# A minibinder against prophage pi2 protein 38

The surface this binder covered on prophage pi2 protein 38 ran from a glutamate-rich helix, through a short loop, onto the neighbouring strands. The binder was a helical miniprotein of 70 residues. All structures and binding outcomes here were computed, and none was measured.

Target sequence: MKLSDLVDILSQANLPIAYRAFETGHVPQTPYLIYFESHPDIKRADDEQKYQIKSVTVELIFERKDEDLEETLEELLSKHQLVFEVSEESYIPTERLSVKPYTVYLY

Starting binder: QRYLSHQEGLVVVYRYREQGLSAEEIIEKMGRYSPGRVQRWVDGVDEMSEVFAERLLEIFPNPFEEFLAQ

Structure prediction before any mutation:
Amino acid sequence: MKLSDLVDILSQANLPIAYRAFETGHVPQTPYLIYFESHPDIKRADDEQKYQIKSVTVELIFERKDEDLEETLEELLSKHQLVFEVSEESYIPTERLSVKPYTVYLY
Amino acid sequence: QRYLSHQEGLVVVYRYREQGLSAEEIIEKMGRYSPGRVQRWVDGVDEMSEVFAERLLEIFPNPFEEFLAQ
Repeated sequence: MKLSDLVDILSQANLPIAYRAFETGHVPQTPYLIYFESHPDIKRADDEQKYQIKSVTVELIFERKDEDLEETLEELLSKHQLVFEVSEESYIPTERLSVKPYTVYLY
Repeated sequence: QRYLSHQEGLVVVYRYREQGLSAEEIIEKMGRYSPGRVQRWVDGVDEMSEVFAERLLEIFPNPFEEFLAQ
């Protein structure tokens, strides 16, 4: 699966989306998504075979926690058979924004 | 107790289905989630492809003993 295929899927969430960051002065109202490629990881070491799985970091940026939106996004990814892990949320004090980070695996 | 992501919930429900539990039994066992939310997980498990399930179980082999242990 290509990065562009993932972006097409993410666009179905009807949120603004940008690679890595929005341009200064053009940041949309929250919530929105950013994405960027992650370091490859080794996920299959059984049968004495190893390979790297490409992954993309997708960040949901928000001011107010919205669990229904998160479930919608996570259901969208699952519907398209995209496996992901969720990491700990972080807060950006200077922007008063929160980040929910997903690692999405591209097989 | 931390909140399950959607895919962690799919794995928990997948494990209950492997044990032979019905949707109604799973709703009862996962009582801290609404019946509607649990039903969406059940439907997701019943619809998932074999390849997707295999990939999920690689990432989440034992997602939460608290949901699988009695």

Each mutant was compared with the parent, meaning the best design at that point.

## The first helix and the loop before it

The predicted effect of H6->R/Q7->W on binding was strongly negative. In the parent, H6 hydrogen-bonded to the target's E71 and lay against E74 and E75, while Q7 hydrogen-bonded to the target's S78 and the backbone of L82 and F84. The mutant could not be placed reliably, and the two changes shared the blame.

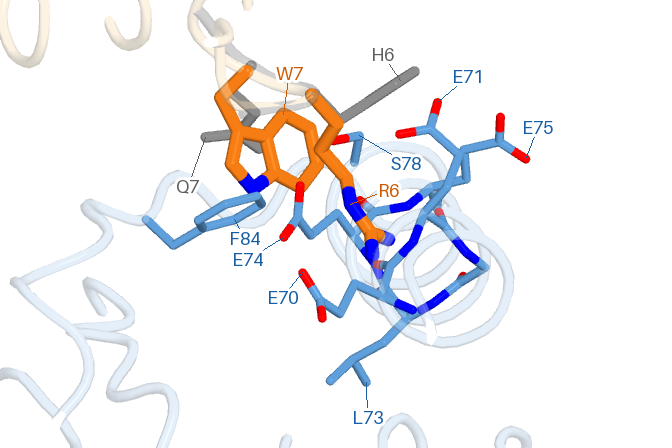
H6->R/Q7->W near target E71, E74, E75, S78 and F84, with old side chains gray, new ones orange and target residues blue. Throughout, dashed lines are the polar contacts of just the one model drawn; only those that persist from model to model count as bonds in the text.

S5->R was predicted to leave binding about unchanged. Serine had only grazed the target's E74 and V86, whereas arginine hydrogen-bonded to the V86 backbone. The binder's H6, however, traded its contacts with E74 and E75 for a hydrogen bond to target S78, so gains and losses may have cancelled. The parent stayed.

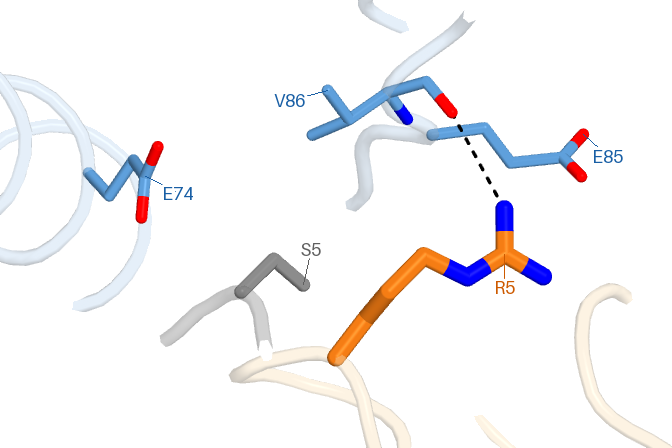
S5->R beside target E74, E85 and V86.

Q7->L in the binder greatly weakened modelled binding. Leucine could not supply glutamine's hydrogen bonds, and no dependable complex emerged. Its branched shape may also have fitted poorly against the target's V83 and F84.

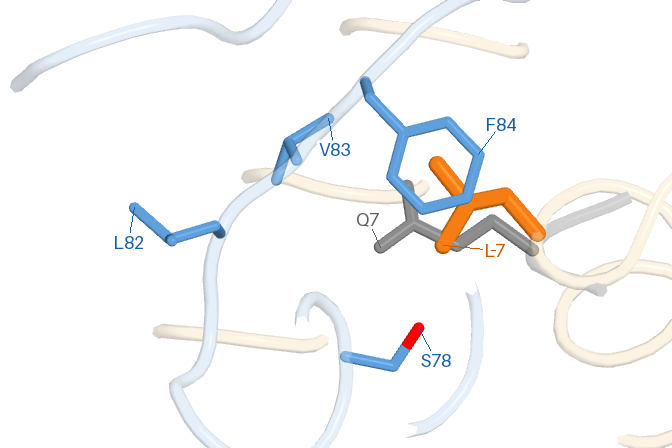
Q7->L beside target S78, L82, V83 and F84.

## The third and fourth helices

The binder with F52->S was predicted to fall far short of the parent. The ring of F52, on the fourth helix, had rested on the target's S78, Q81 and V83. With serine the binder found no convincing position, probably because a small polar group could not replace that packing.

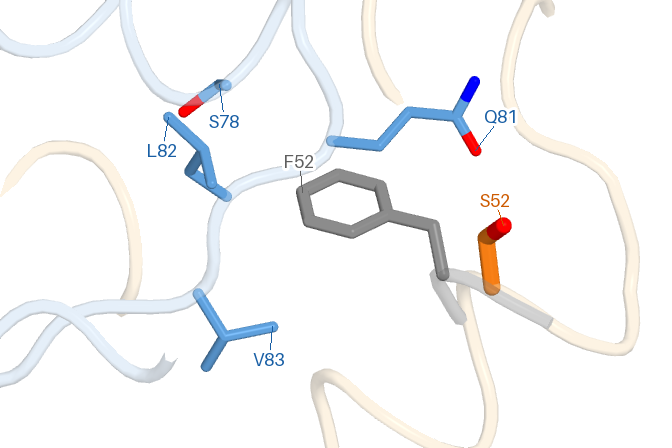
F52->S facing target S78, Q81, L82 and V83.

The computed effect of R40->K/R55->E was negative. R40, on the third helix, had formed a salt bridge with the target's E75, and R55, on the fourth, had leaned on its Y107. The mutant's placement was uncertain. Lysine's shorter reach or the added negative charge near an acidic target could each have contributed.

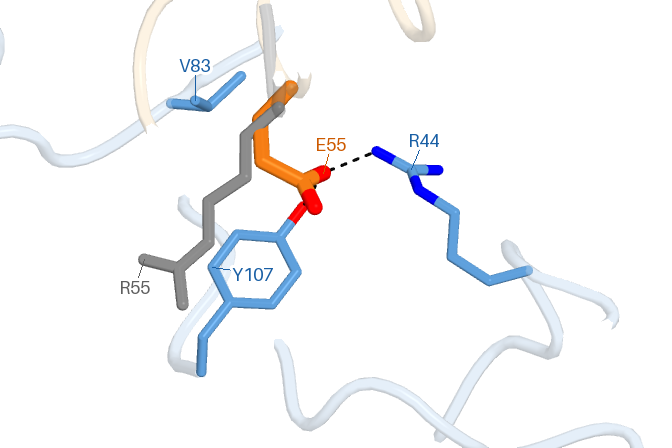
R55->E near target R44, V83 and Y107.

## Along the target's acidic helix

Y3->R was predicted to strengthen binding, and this mutant became the parent. Tyrosine, in the binder's opening loop, had made no lasting contact, and arginine only brushed the target's E67. So light a touch explained little, though general attraction to the glutamate-rich helix was plausible.

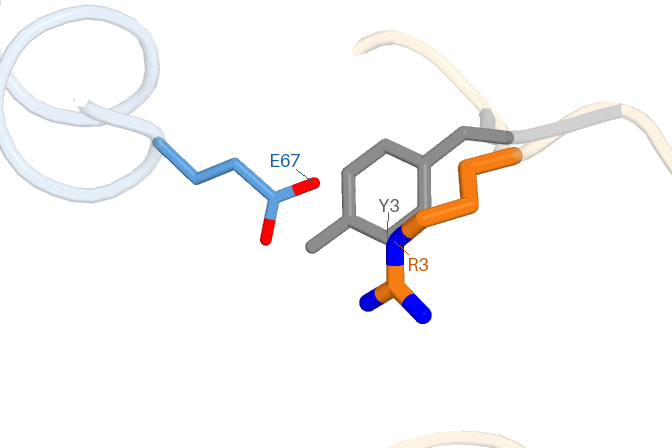
Y3->R near target E67.

H6->L sharply weakened predicted binding. Leucine still packed against the target's E74 and E75 and also reached F84, but the backbone hydrogen bond with E74 disappeared. Further off, binder F52 lost touch with target S78, and binder I59 with target K43. A polar ring seemed better suited to this acidic patch than a hydrocarbon.

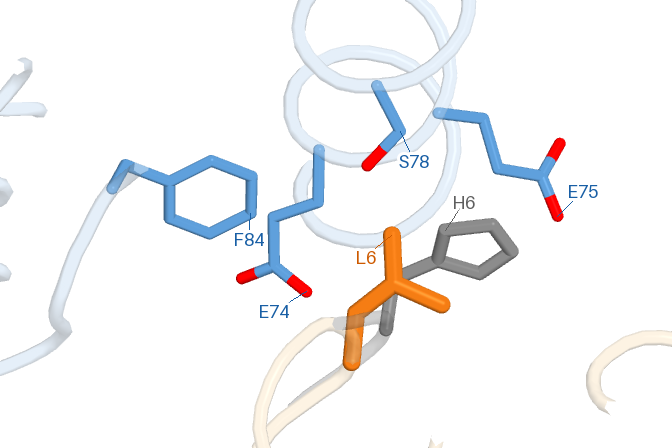
H6->L among target E74, E75, S78 and F84.

## The target's strands and their neighbours

The binder with F60->I underperformed the parent in the predictions. F60, in the loop after the fourth helix, had lain against the target's E85. Isoleucine held no stable contact, perhaps for lack of reach, and the adjacent I59 came away from target K43.

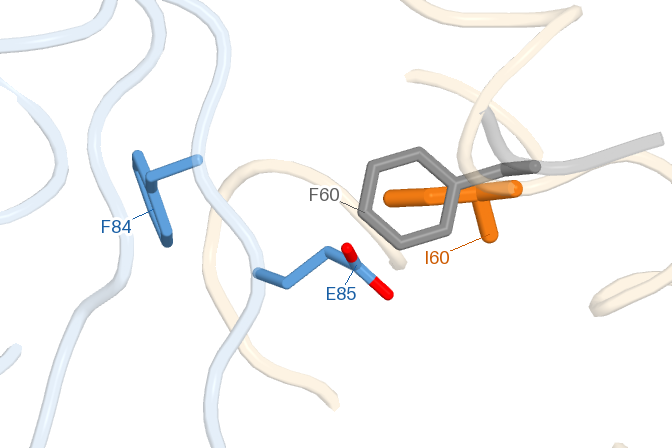
F60->I beside target F84 and E85.

The effect of R40->V/R55->T on modelled binding was negative. Threonine kept contact with the target's Y107 and added V83, and the binder gained backbone hydrogen bonds with target Q81. But valine gave up the salt bridge to target E75, and binder H6 lost its hold on E74 and E75. The losses along the acidic helix apparently outweighed the gains.

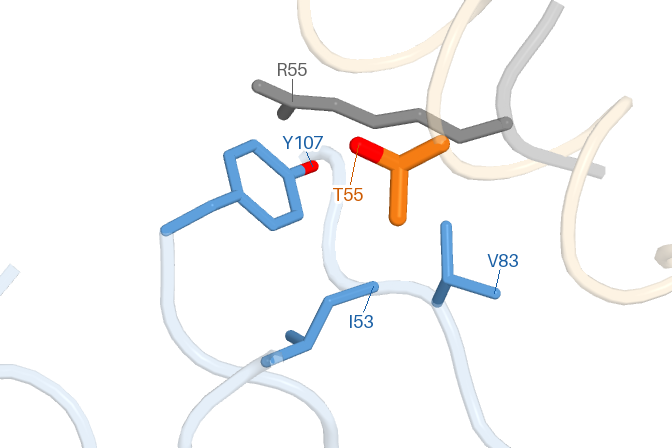
R55->T near target I53, V83 and Y107.

## Where the target's helix meets its loop

Q7->H was predicted to weaken binding severely, and it left no trustworthy bound arrangement. Histidine could form hydrogen bonds in principle, but its rigid ring probably could not follow glutamine's path to the target's S78 and the backbone of L82 and F84.

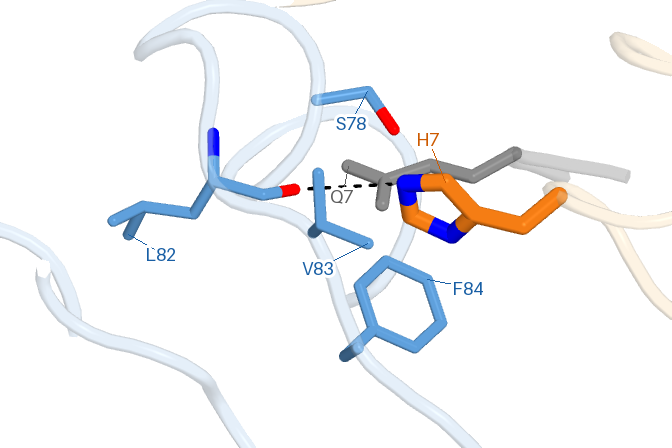
Q7->H beside target S78, L82, V83 and F84.

F52->N in the binder caused a large drop in computed binding. As with serine, no well-defined complex formed. Both results suggested that the patch around the target's Q81 and V83 needed a large nonpolar partner.

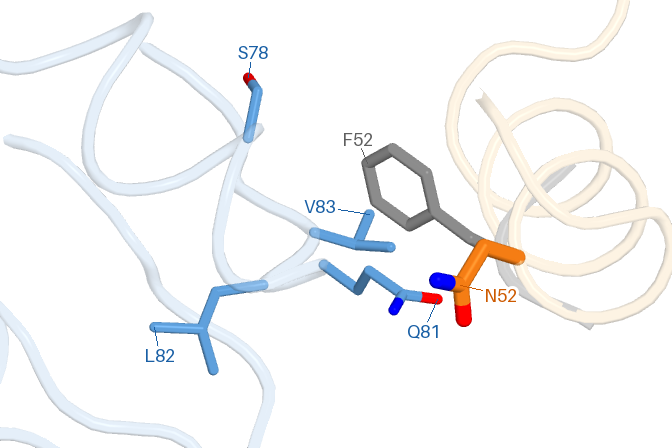
F52->N facing target S78, Q81, L82 and V83.

The binder with R40->E was predicted to trail the parent badly. The change put a negative charge where arginine had paired with the target's E75, and the binder had no clear resting place. Repulsion in place of a salt bridge was the likely cause, and this time position 40 had changed alone.

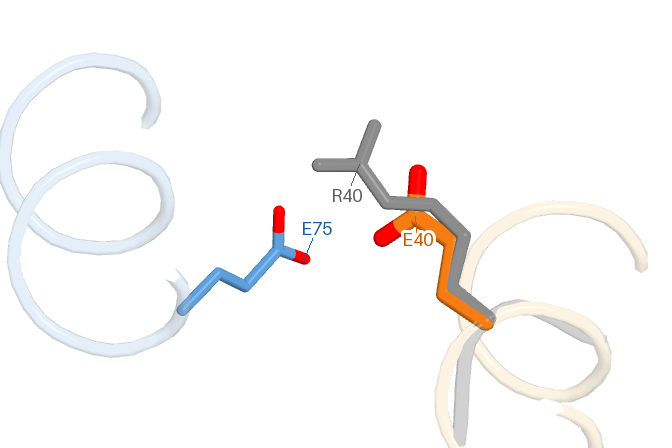
R40->E opposite target E75.

The predicted effect of Q7->M was positive, and it was carried forward with R3. Methionine gave up glutamine's hydrogen bonds but packed against the target's S78, V83 and F84. Binder H6 exchanged its backbone hydrogen bond with E74 for a hydrogen bond to S78 and contact with F84. Since tryptophan, leucine and histidine had all appeared in poor mutants, a slim, flexible side chain seemed to matter more here than polarity.

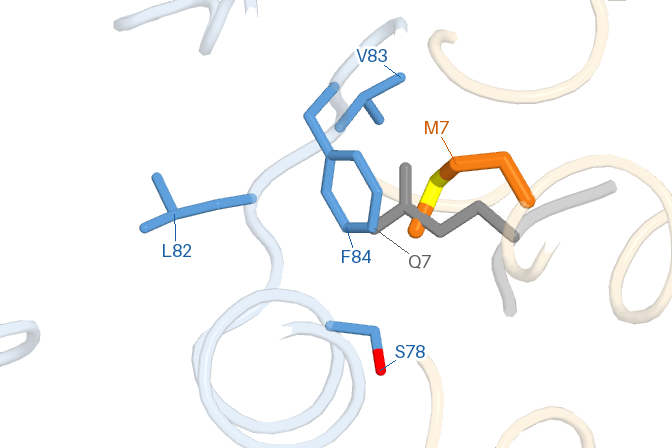
Q7->M beside target S78, L82, V83 and F84.

## Around the rim of the interface

S5->N/W41->M was predicted to strengthen binding, and both changes entered the parent. Asparagine settled against the target's V86, where the parent's serine had no stable contact. Position 41, on the binder's third helix, had no steady contact before or after. Meanwhile, binder R3 packed against target E67 and formed a salt bridge with E71, H6 switched back from S78 and F84 to its E74 hydrogen bond, and binder R37 lost a salt bridge with target E75. Neither change was tested alone, so neither could take the credit.

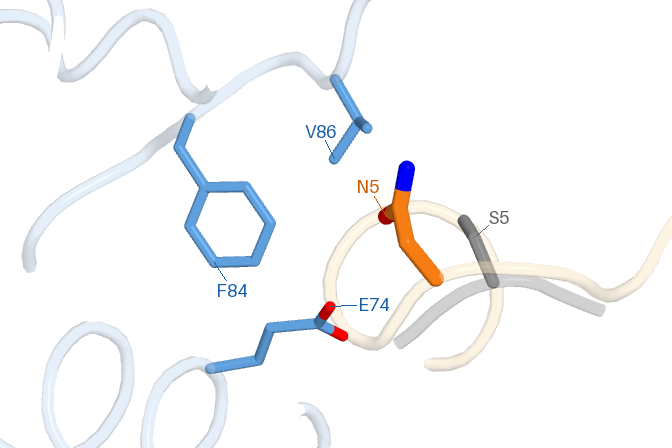
S5->N near target E74, F84 and V86.

N5->H/S49->L greatly weakened modelled binding. N5 had touched the target's V86, and S49, in the loop before the binder's fourth helix, had hydrogen-bonded to target Q81. The mutant's structure was too uncertain to show which replacement mattered more.

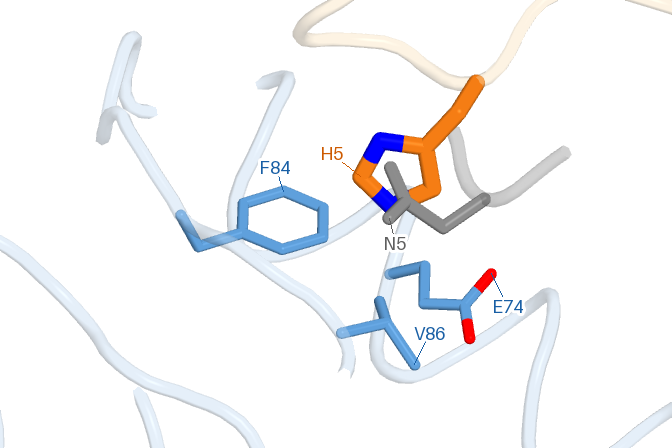
N5->H near target E74, F84 and V86.

The binder with L56->Y/E58->M was predicted to bind far less well than the parent. On the fourth helix, leucine had packed against the target's V83, which tyrosine hardly touched. Methionine replaced a hydrogen bond to the target's Y51 with packing against its Y51, I53 and Y107. That added packing apparently did not offset a poorly fitting tyrosine, the missing hydrogen bond, or both.

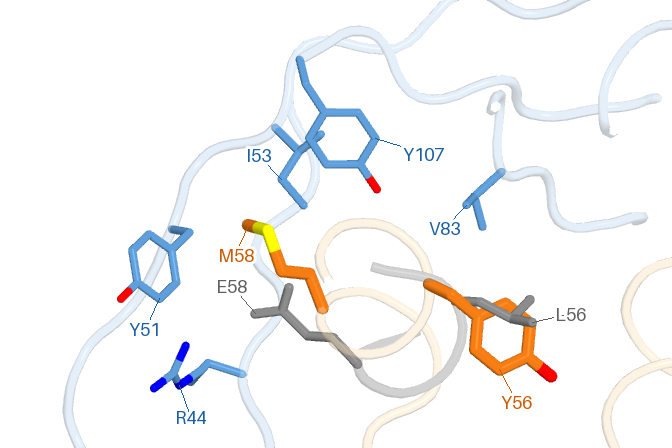
L56->Y/E58->M near target R44, Y51, I53, V83 and Y107.

The computed effect of L10->Q/S49->L was strongly negative. On the first helix, glutamine hydrogen-bonded to the target's S78, which leucine had only skimmed. At position 49, the hydrogen bond to target Q81 became simple packing. Both mutants containing S49->L fared badly, which cast suspicion on that change without isolating it.

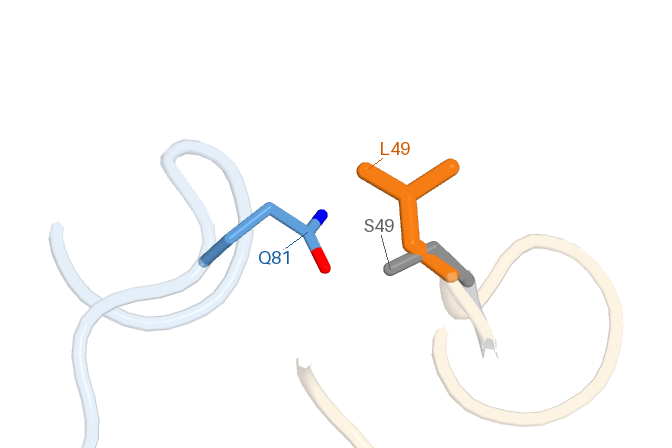
S49->L beside target Q81.

## The interface as a whole

The best design carried Y3->R/S5->N/Q7->M/W41->M. It was predicted to bind far better than the start, with a confidently modelled interface.

Final binder: QRRLNHMEGLVVVYRYREQGLSAEEIIEKMGRYSPGRVQRMVDGVDEMSEVFAERLLEIFPNPFEEFLAQ

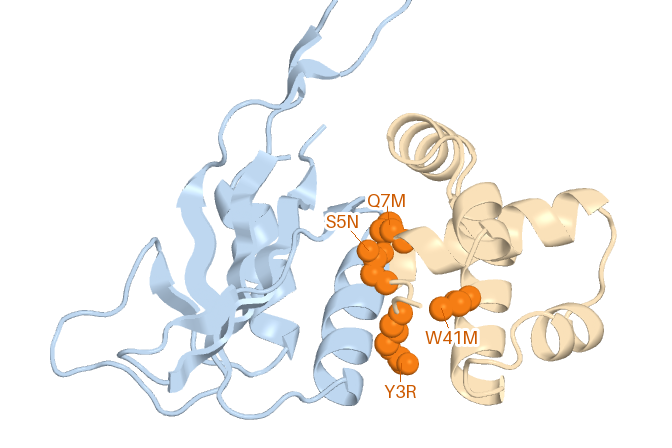
The final complex, with the target pale blue, the binder pale orange and the side chains that differ from the start as orange spheres.

Along the target's acidic helix, the predictions favored positive charge: binder R3, R37 and R40 between them formed salt bridges with E67, E71 and E75, with histidine at position 6 alongside. Around the target's V83, they favored nonpolar packing from a flexible, unbranched methionine at 7 and a phenylalanine at 52, supported by binder L56 and I59. At the edges, phenylalanine at 60 was preferred against target E85. With less certainty, so were asparagine at 5 and the hydrogen bonds from binder S49 and E58 to target Q81 and Y51.

The predictions argued against an acid at 40, small polar residues at 52, ringed or branched side chains at 7, leucine at 6 and isoleucine at 60. Trading polar contacts for extra packing also called for caution, since it brought a predicted gain at position 7 but accompanied large losses at 6, 49 and 58.